Substitutions in a minibinder against a PA2169 family four-helix-bundle protein

The starting design was a 63-residue minibinder that lay with its first helix against the target, a PA2169 family four-helix-bundle protein from Bacteroidota.

Target sequence (possibly one domain of the protein): MKANNEKLIAVLNDLIRINYDRIEGYEKAVEEIRDFSEAEIKSIFIKMADDSRKHRTELTQAVVQLGGEPATDTTTAGDIYRVWMDVKTTFAGNDVLASLQLCEYGEDKALEAYKTALATDVTWPTDIRAMIEKERASLKSSHDRIKRYRDEYASAEKSSH

Starting binder: MMTKKERTFRALARADIKEYKRRGKSLEEAIRIYRELVRERHPDLALPREVEERIIRRVWEEV

Predicted complex (target, then binder):
Amino acid sequence: MKANNEKLIAVLNDLIRINYDRIEGYEKAVEEIRDFSEAEIKSIFIKMADDSRKHRTELTQAVVQLGGEPATDTTTAGDIYRVWMDVKTTFAGNDVLASLQLCEYGEDKALEAYKTALATDVTWPTDIRAMIEKERASLKSSHDRIKRYRDEYASAEKSSH
Amino acid sequence: MMTKKERTFRALARADIKEYKRRGKSLEEAIRIYRELVRERHPDLALPREVEERIIRRVWEEV
Repeated sequence: MKANNEKLIAVLNDLIRINYDRIEGYEKAVEEIRDFSEAEIKSIFIKMADDSRKHRTELTQAVVQLGGEPATDTTTAGDIYRVWMDVKTTFAGNDVLASLQLCEYGEDKALEAYKTALATDVTWPTDIRAMIEKERASLKSSHDRIKRYRDEYASAEKSSH
Repeated sequence: MMTKKERTFRALARADIKEYKRRGKSLEEAIRIYRELVRERHPDLALPREVEERIIRRVWEEV
């Protein structure tokens, strides 16, 4: 029981750090959006960050309920964190299509992290497993929305050539 | 002896308060901004004003 909870807390903290990465990426990217004509992208990014703030809250509550110490920051200098920082940099360089491609890649990595967490060999409290599955479904929806927007953006750019 | 709700609040506040401090906000601005964010996005985490301020002030000194 004690060893299982320690492993479960570690898994939840990994997901907390992933959501911190995602929040920072989208919120920093929003700061680079100055043009009124980019309102839809801004709205999408705000929604994505807000979703991860909700996920982070739920995961933090779960760690505290288990008697653990929740993570309070990003994955430090990790590959996933670097992807999200590149989103900000690419958007600041006015390369919207490249930024959207990086967002989709970051979304894929977040989804992979959730799959890995759910595959961990622990005894899952039913409510915690259900919570993580709902968060994964939300991330899947976000990934698909970013992909659709990227594809539409790419098509619109070609048409205006 | 902090409650679970208070520990959750403290943990979530750290990243936002750290960023406010780095951006040059005053402590009083950080308190106002963060309390508003909680009510807007996470109202179920809200604590009495005095409790929230005490936690934010402590976090401010730590980050």

Near the start of that helix, binder K4 and R7 rested on target V64, and binder R10 paired with target E69. In the middle, binder A11 and R14 met the target loop at P70 and T72, while binder L12 lay across target R56, T57 and T60, and binder A15 touched target Y20. Further on, salt bridges joined binder D16 to target R53 and R56, binder E19 to target K28, and binder R23 to target E31. From the binder's second helix, R41 reached target D50.

All structures were predicted, and every effect came from comparing computed interfaces, with nothing measured. Each mutant was made in the baseline, the best binder up to that point, and judged against it.

1. R23->K replaced the arginine that paired with target E31. Predicted binding was about the same, and the baseline stood. Lysine kept the salt bridge, suggesting that either positive side chain could serve this carboxylate.

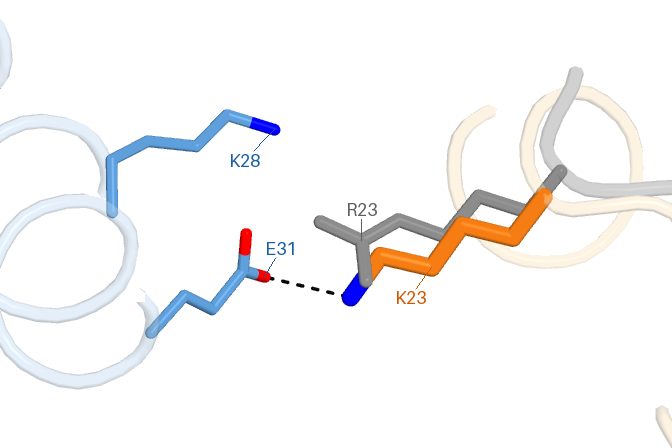
Binder R23->K near target K28 and E31, with the old side chain in gray, the new one in orange and target residues in blue. The close-ups each come from a single predicted structure, whose polar contacts are dashed; a bond that most other predictions lack is treated as absent in the text.

2. K4->I changed a lysine that lay against target V64 and Q65. The substitution was expected neither to help nor to hurt, and was not kept. Isoleucine covered the same residues, so the hydrocarbon part of lysine had probably supplied adequate packing already.

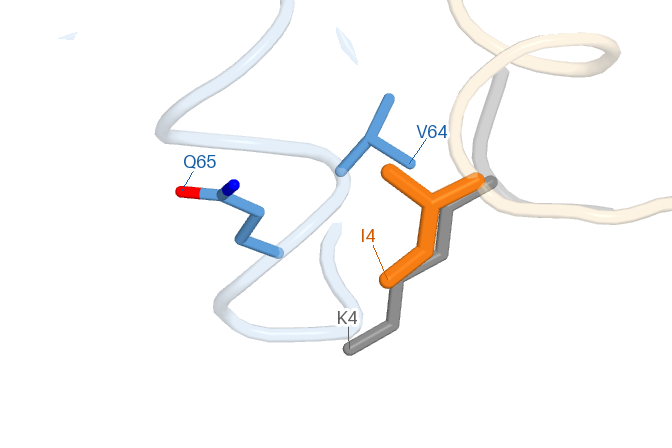
Binder K4->I beside target V64 and Q65.

3. E19->R reversed the charge of the glutamate bridged to target K28. Predicted binding was weaker, so E19 stayed. The arginine found target E27 but also came close to target R53. Repulsion there and the loss of the K28 pairing may have outweighed the new salt bridge in this baseline.

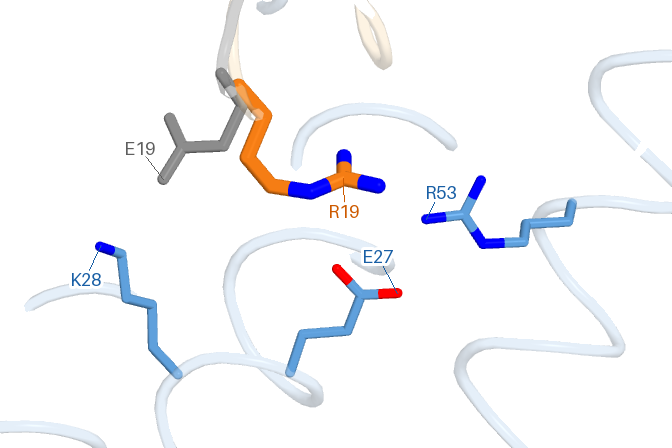
Binder E19->R among target E27, K28 and R53.

4. R41->L removed a second-helix arginine that paired with target D50 while sitting near the like charge of target R53. Modelled binding hardly moved, and the mutant was set aside. Leucine packed against R53, and that contact, with the relief of repulsion, may have offset the lost salt bridge.

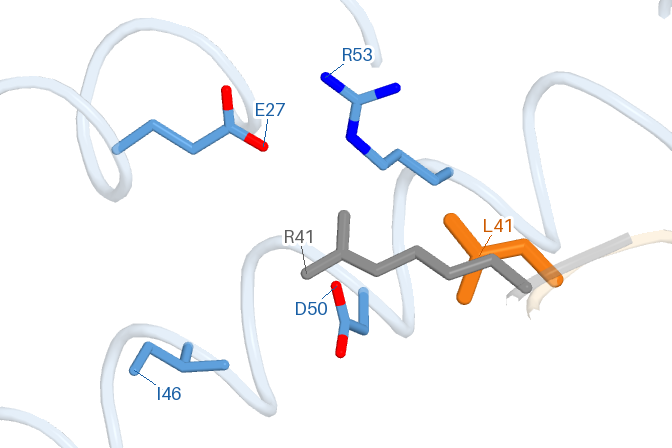
Binder R41->L with target E27, I46, D50 and R53.

5. A15->G took away the methyl group that touched target Y20. This was expected to help, and the mutant became the baseline. Glycine only grazed target Y20 and T72, while binder T8 gained packing against target Q61. Glycine usually destabilizes a helix, but here the missing side chain may have let the helix settle more comfortably on the target.

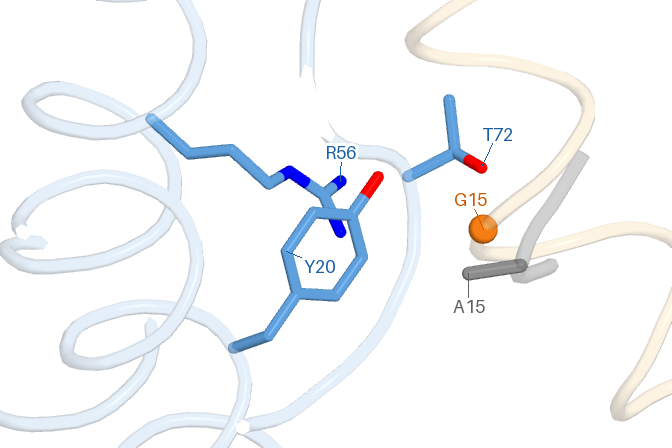
Binder A15->G near target Y20, R56 and T72.

6. R14->K exchanged the arginine resting on target T72 for another long, positive residue. Predicted binding was stronger, and K14 was carried forward. Lysine rested on the same threonine, so the contacts did not explain the gain.

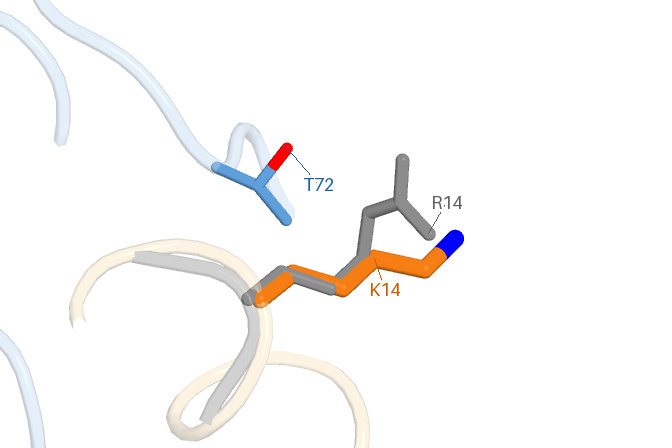
Binder R14->K beside target T72.

7. D44->S altered a binder loop residue that only brushed target Q61. Predicted binding was far weaker, and the aspartate was retained. Serine made no lasting contact with the target, but losing so marginal an interaction did not account for so large an effect.

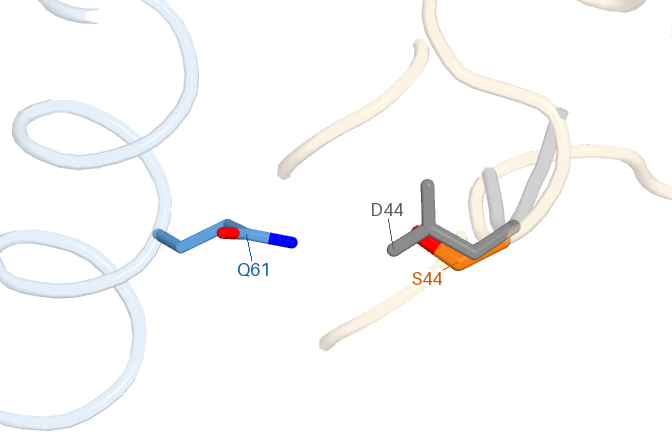
Binder D44->S near target Q61.

8. R7->E reversed an arginine that, in this baseline, lay on target V64, hydrogen-bonded to the backbone of target G68 and paired with target E69. Little changed in computed binding, and R7 remained. Glutamate kept only the V64 contact, which suggested that the arginine's polar contacts with the loop added little.

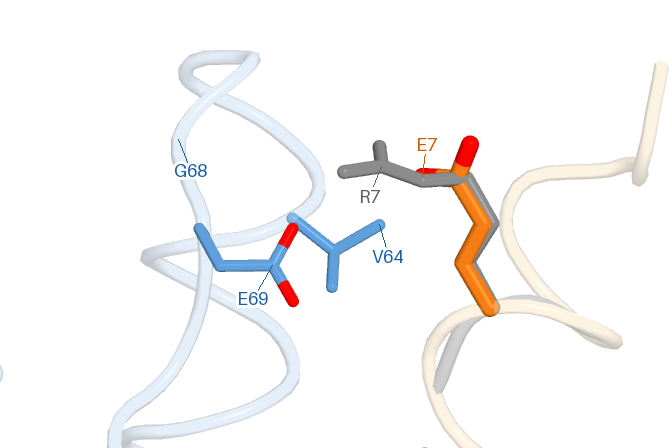
Binder R7->E with target V64, G68 and E69.

9. E19->R again replaced the partner of target K28, now in a binder carrying G15 and K14. Predicted binding was stronger, and this mutant took over as the baseline. R19 packed against target E24 and formed salt bridges with target E24 and E27, though it was still near target R53. Binder R22 and R23 gained bridges to target D73 and E27, respectively, and no longer sat close to target K28. The intervening substitutions may have positioned the helix to make better use of this acidic patch, turning a harmful change into a useful one.

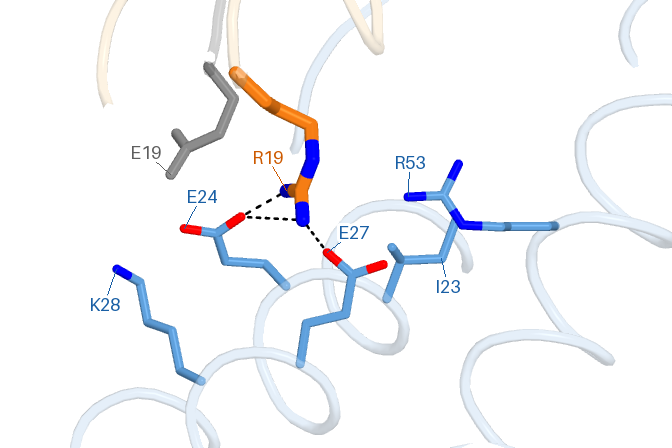
Binder E19->R among target I23, E24, E27, K28 and R53.

10. A11->V/R19->V enlarged the alanine on target P70 and removed the arginine paired with target E24 and E27. The combination was expected to hurt badly and was dropped. V11 touched target T60 as well as P70, V19 had no persistent partner, and binder R23 lost its bridge to target E27. Crowding at position 11, lost charge pairing or both could have been responsible.

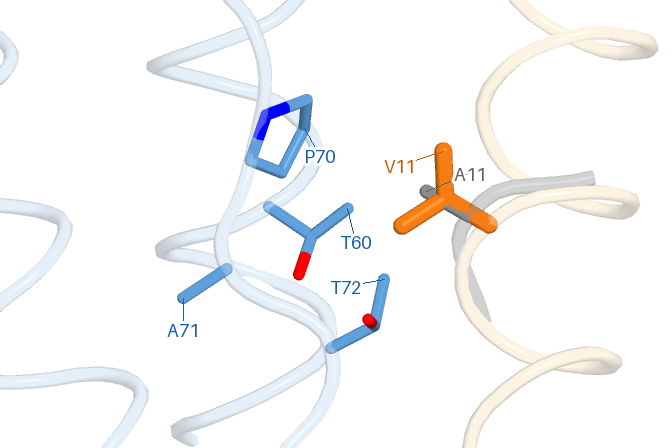
The A11->V substitution of the binder double mutant, with target T60, P70, A71 and T72.

11. A11->V changed only the alanine that sat on target P70. Predicted binding was again far weaker, so A11 stayed. Valine added contact with target T60, but binder R7, T8 and D16 lost their respective contacts with target V64, Q61 and R53. The branched side chain probably wedged the helix out of its seat. This substitution was damaging enough alone that the cost of R19->V remained unknown.

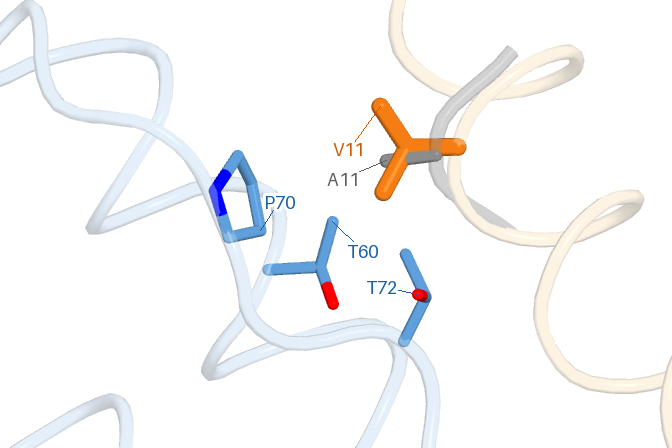
Binder A11->V among target T60, P70 and T72.

12. L37->A/D44->A trimmed residues in glancing contact with target R53 and Q61, respectively. Modelled binding held level, and the baseline was unchanged. Neither alanine engaged the target steadily, although binder R41 gained packing against target R53 and binder H42 a hydrogen bond to target T57. Aspartate 44 thus appeared dispensable in this setting, leaving the serine result unexplained.

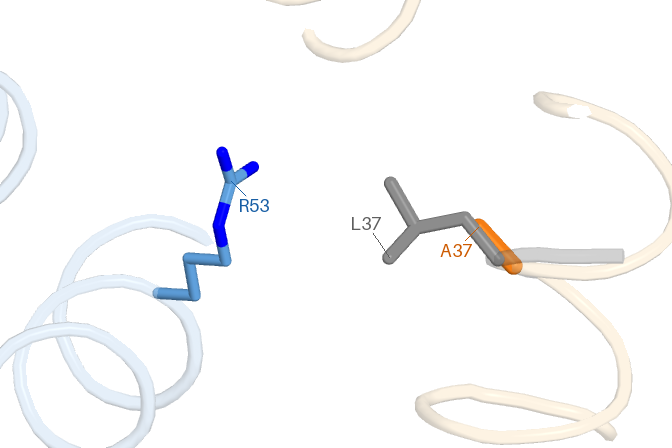
The L37->A substitution of the binder double mutant, near target R53.

13. R41->N shortened the side chain that paired with target D50. The predicted effect on binding was negligible, and arginine was kept. Asparagine only skimmed target D50, R53 and K54. Together with the leucine mutant, this suggested that the D50 salt bridge was not essential.

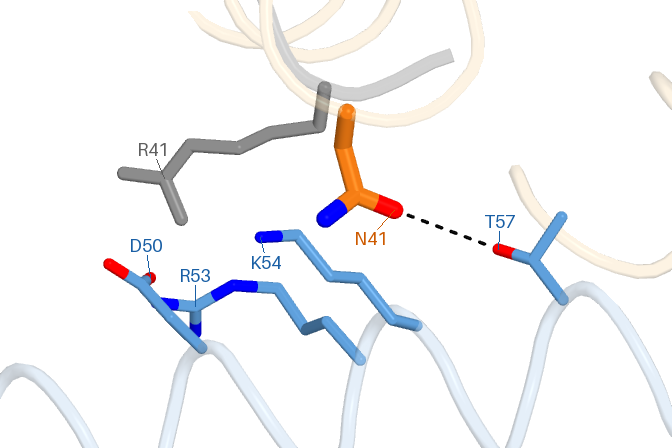
Binder R41->N with target D50, R53, K54 and T57.

14. D16->K/L37->E reversed the aspartate bridged to target R53 and R56 and put a charge in place of the leucine that brushed R53. Predicted binding was much weaker, and neither substitution was adopted. The binder took a different pose, with K16 paired to target D86 and E37 lacking a steady partner. Repulsion between the lysine and the target arginines was a likely cause, but neither substitution was tested alone.

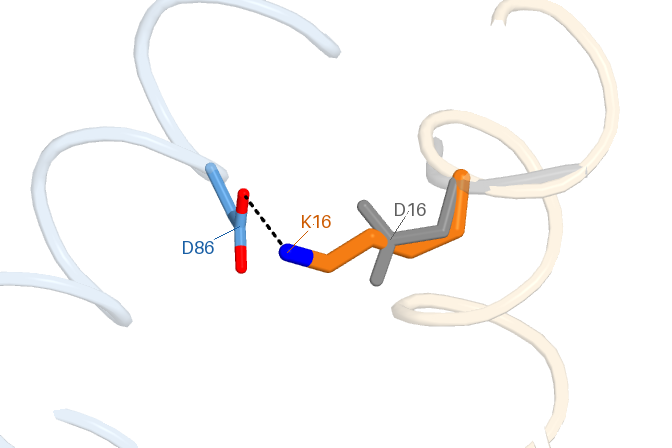
Binder D16->K near target D86, with the old binder laid onto the new pose.

15. K18->R/R19->I changed the lysine paired with target D73 and the arginine that bridged target E24 and E27 close to target R53. The pair was expected to help, and both entered the baseline. R18 kept the D73 salt bridge, packed against that residue, and hydrogen-bonded to the side chain and backbone of target T72. I19 lay against target Y20 and E24, while binder R22 and R23 picked up bridges to E24. The gain may have come from arginine's richer hydrogen bonding, from nonpolar packing free of repulsion by R53, or from both.

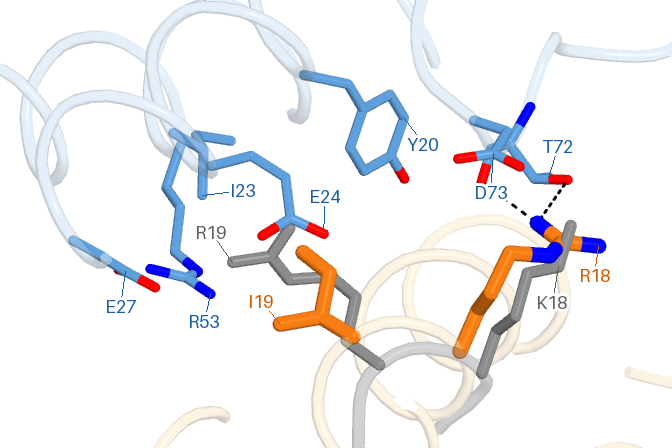
Binder K18->R/R19->I with target Y20, E24, E27, R53, T72 and D73.

16. T8->V swapped a hydroxyl for a methyl on a residue then in light contact with target T60, Q61 and V64. No clear change in binding was predicted, and threonine stayed. Valine packed more fully against Q61 and V64, but extra nonpolar contact there seemed to be worth little.

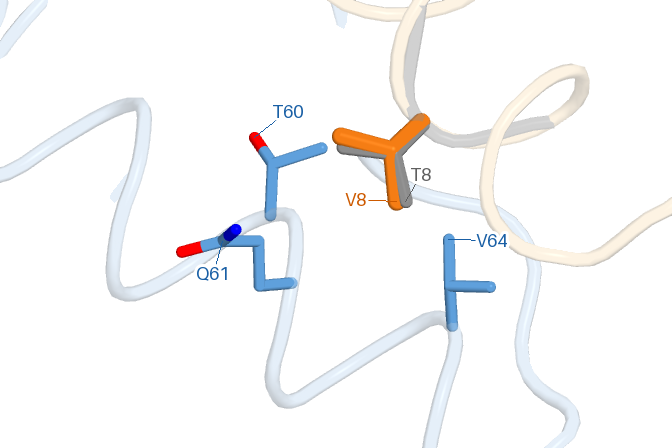
Binder T8->V beside target T60, Q61 and V64.

17. L12->V shortened the leucine lying across target R56, T57 and T60. Computed binding was comparable to that of the baseline, which was retained. Valine reached the same residues. Binder H42 and D44 gained contacts with target T57 and Q61, while binder I19 and R23 lost theirs with target E24, shifts that may have cancelled out.

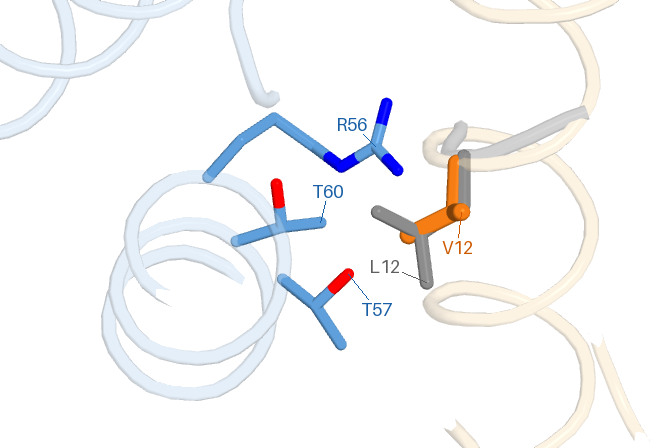
Binder L12->V against target R56, T57 and T60.

18. R7->Q/L12->V neutralized the arginine on target V64 and again shortened the leucine on target R56, T57 and T60. The mutant was expected to bind about as well as the baseline and was not carried forward. Both new side chains preserved that packing, consistent with the tolerance each position had shown earlier.

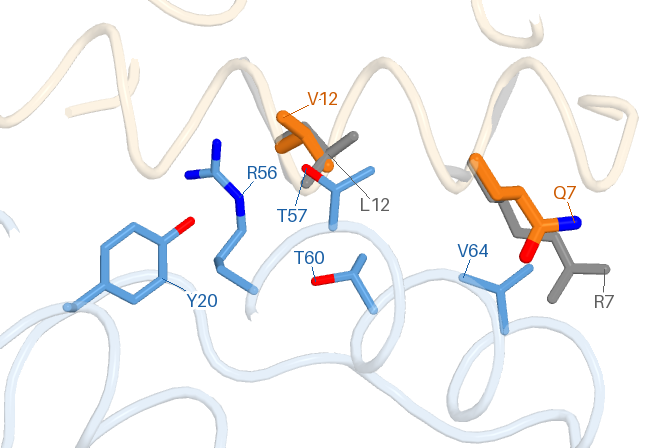
Binder R7->Q/L12->V with target Y20, R56, T57, T60 and V64.

The best design was mutant 15, which differed from the start by R14->K/A15->G/K18->R/E19->I. Its predicted binding was far stronger than that of the starting design, and its interface was modelled with confidence.

Final binder: MMTKKERTFRALAKGDIRIYKRRGKSLEEAIRIYRELVRERHPDLALPREVEERIIRRVWEEV

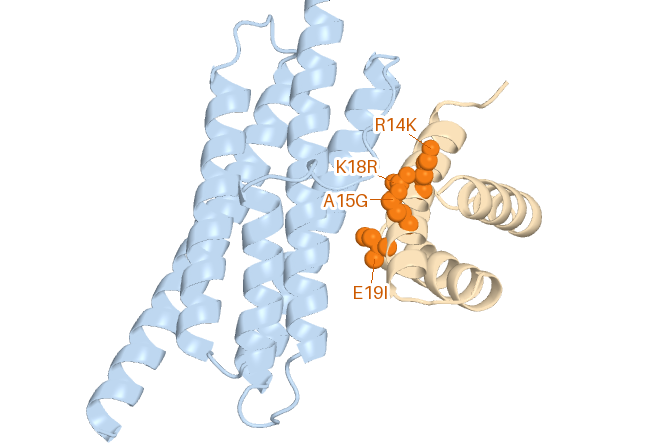
The whole final complex, with the target in pale blue, the binder in pale orange and side chains that differ from the start as orange spheres.

The predictions favored an interface carried by the binder's first helix, with small residues where it approached target P70 and Y20: alanine at 11 and glycine at 15. Leucine or valine at 12 covered target R56, T57 and T60, and lysine was preferred to arginine at 14. The best arrangement placed binder D16 against target R53 and R56, binder R18 on the target loop at T72 and D73, and binder I19 on target Y20 and E24. Binder R22 and R23 supplied positive charge for the acidic patch of target E24, E27, E31 and D73, while binder positions 4, 7, 8 and 41 tolerated the alternatives tried.

The predictions disfavored valine at binder position 11, serine at 44, and lysine at 16 combined with glutamate at 37. They also suggested retesting a rejected substitution once nearby residues have changed, since arginine at 19 was expected to hurt in one baseline and to help in another.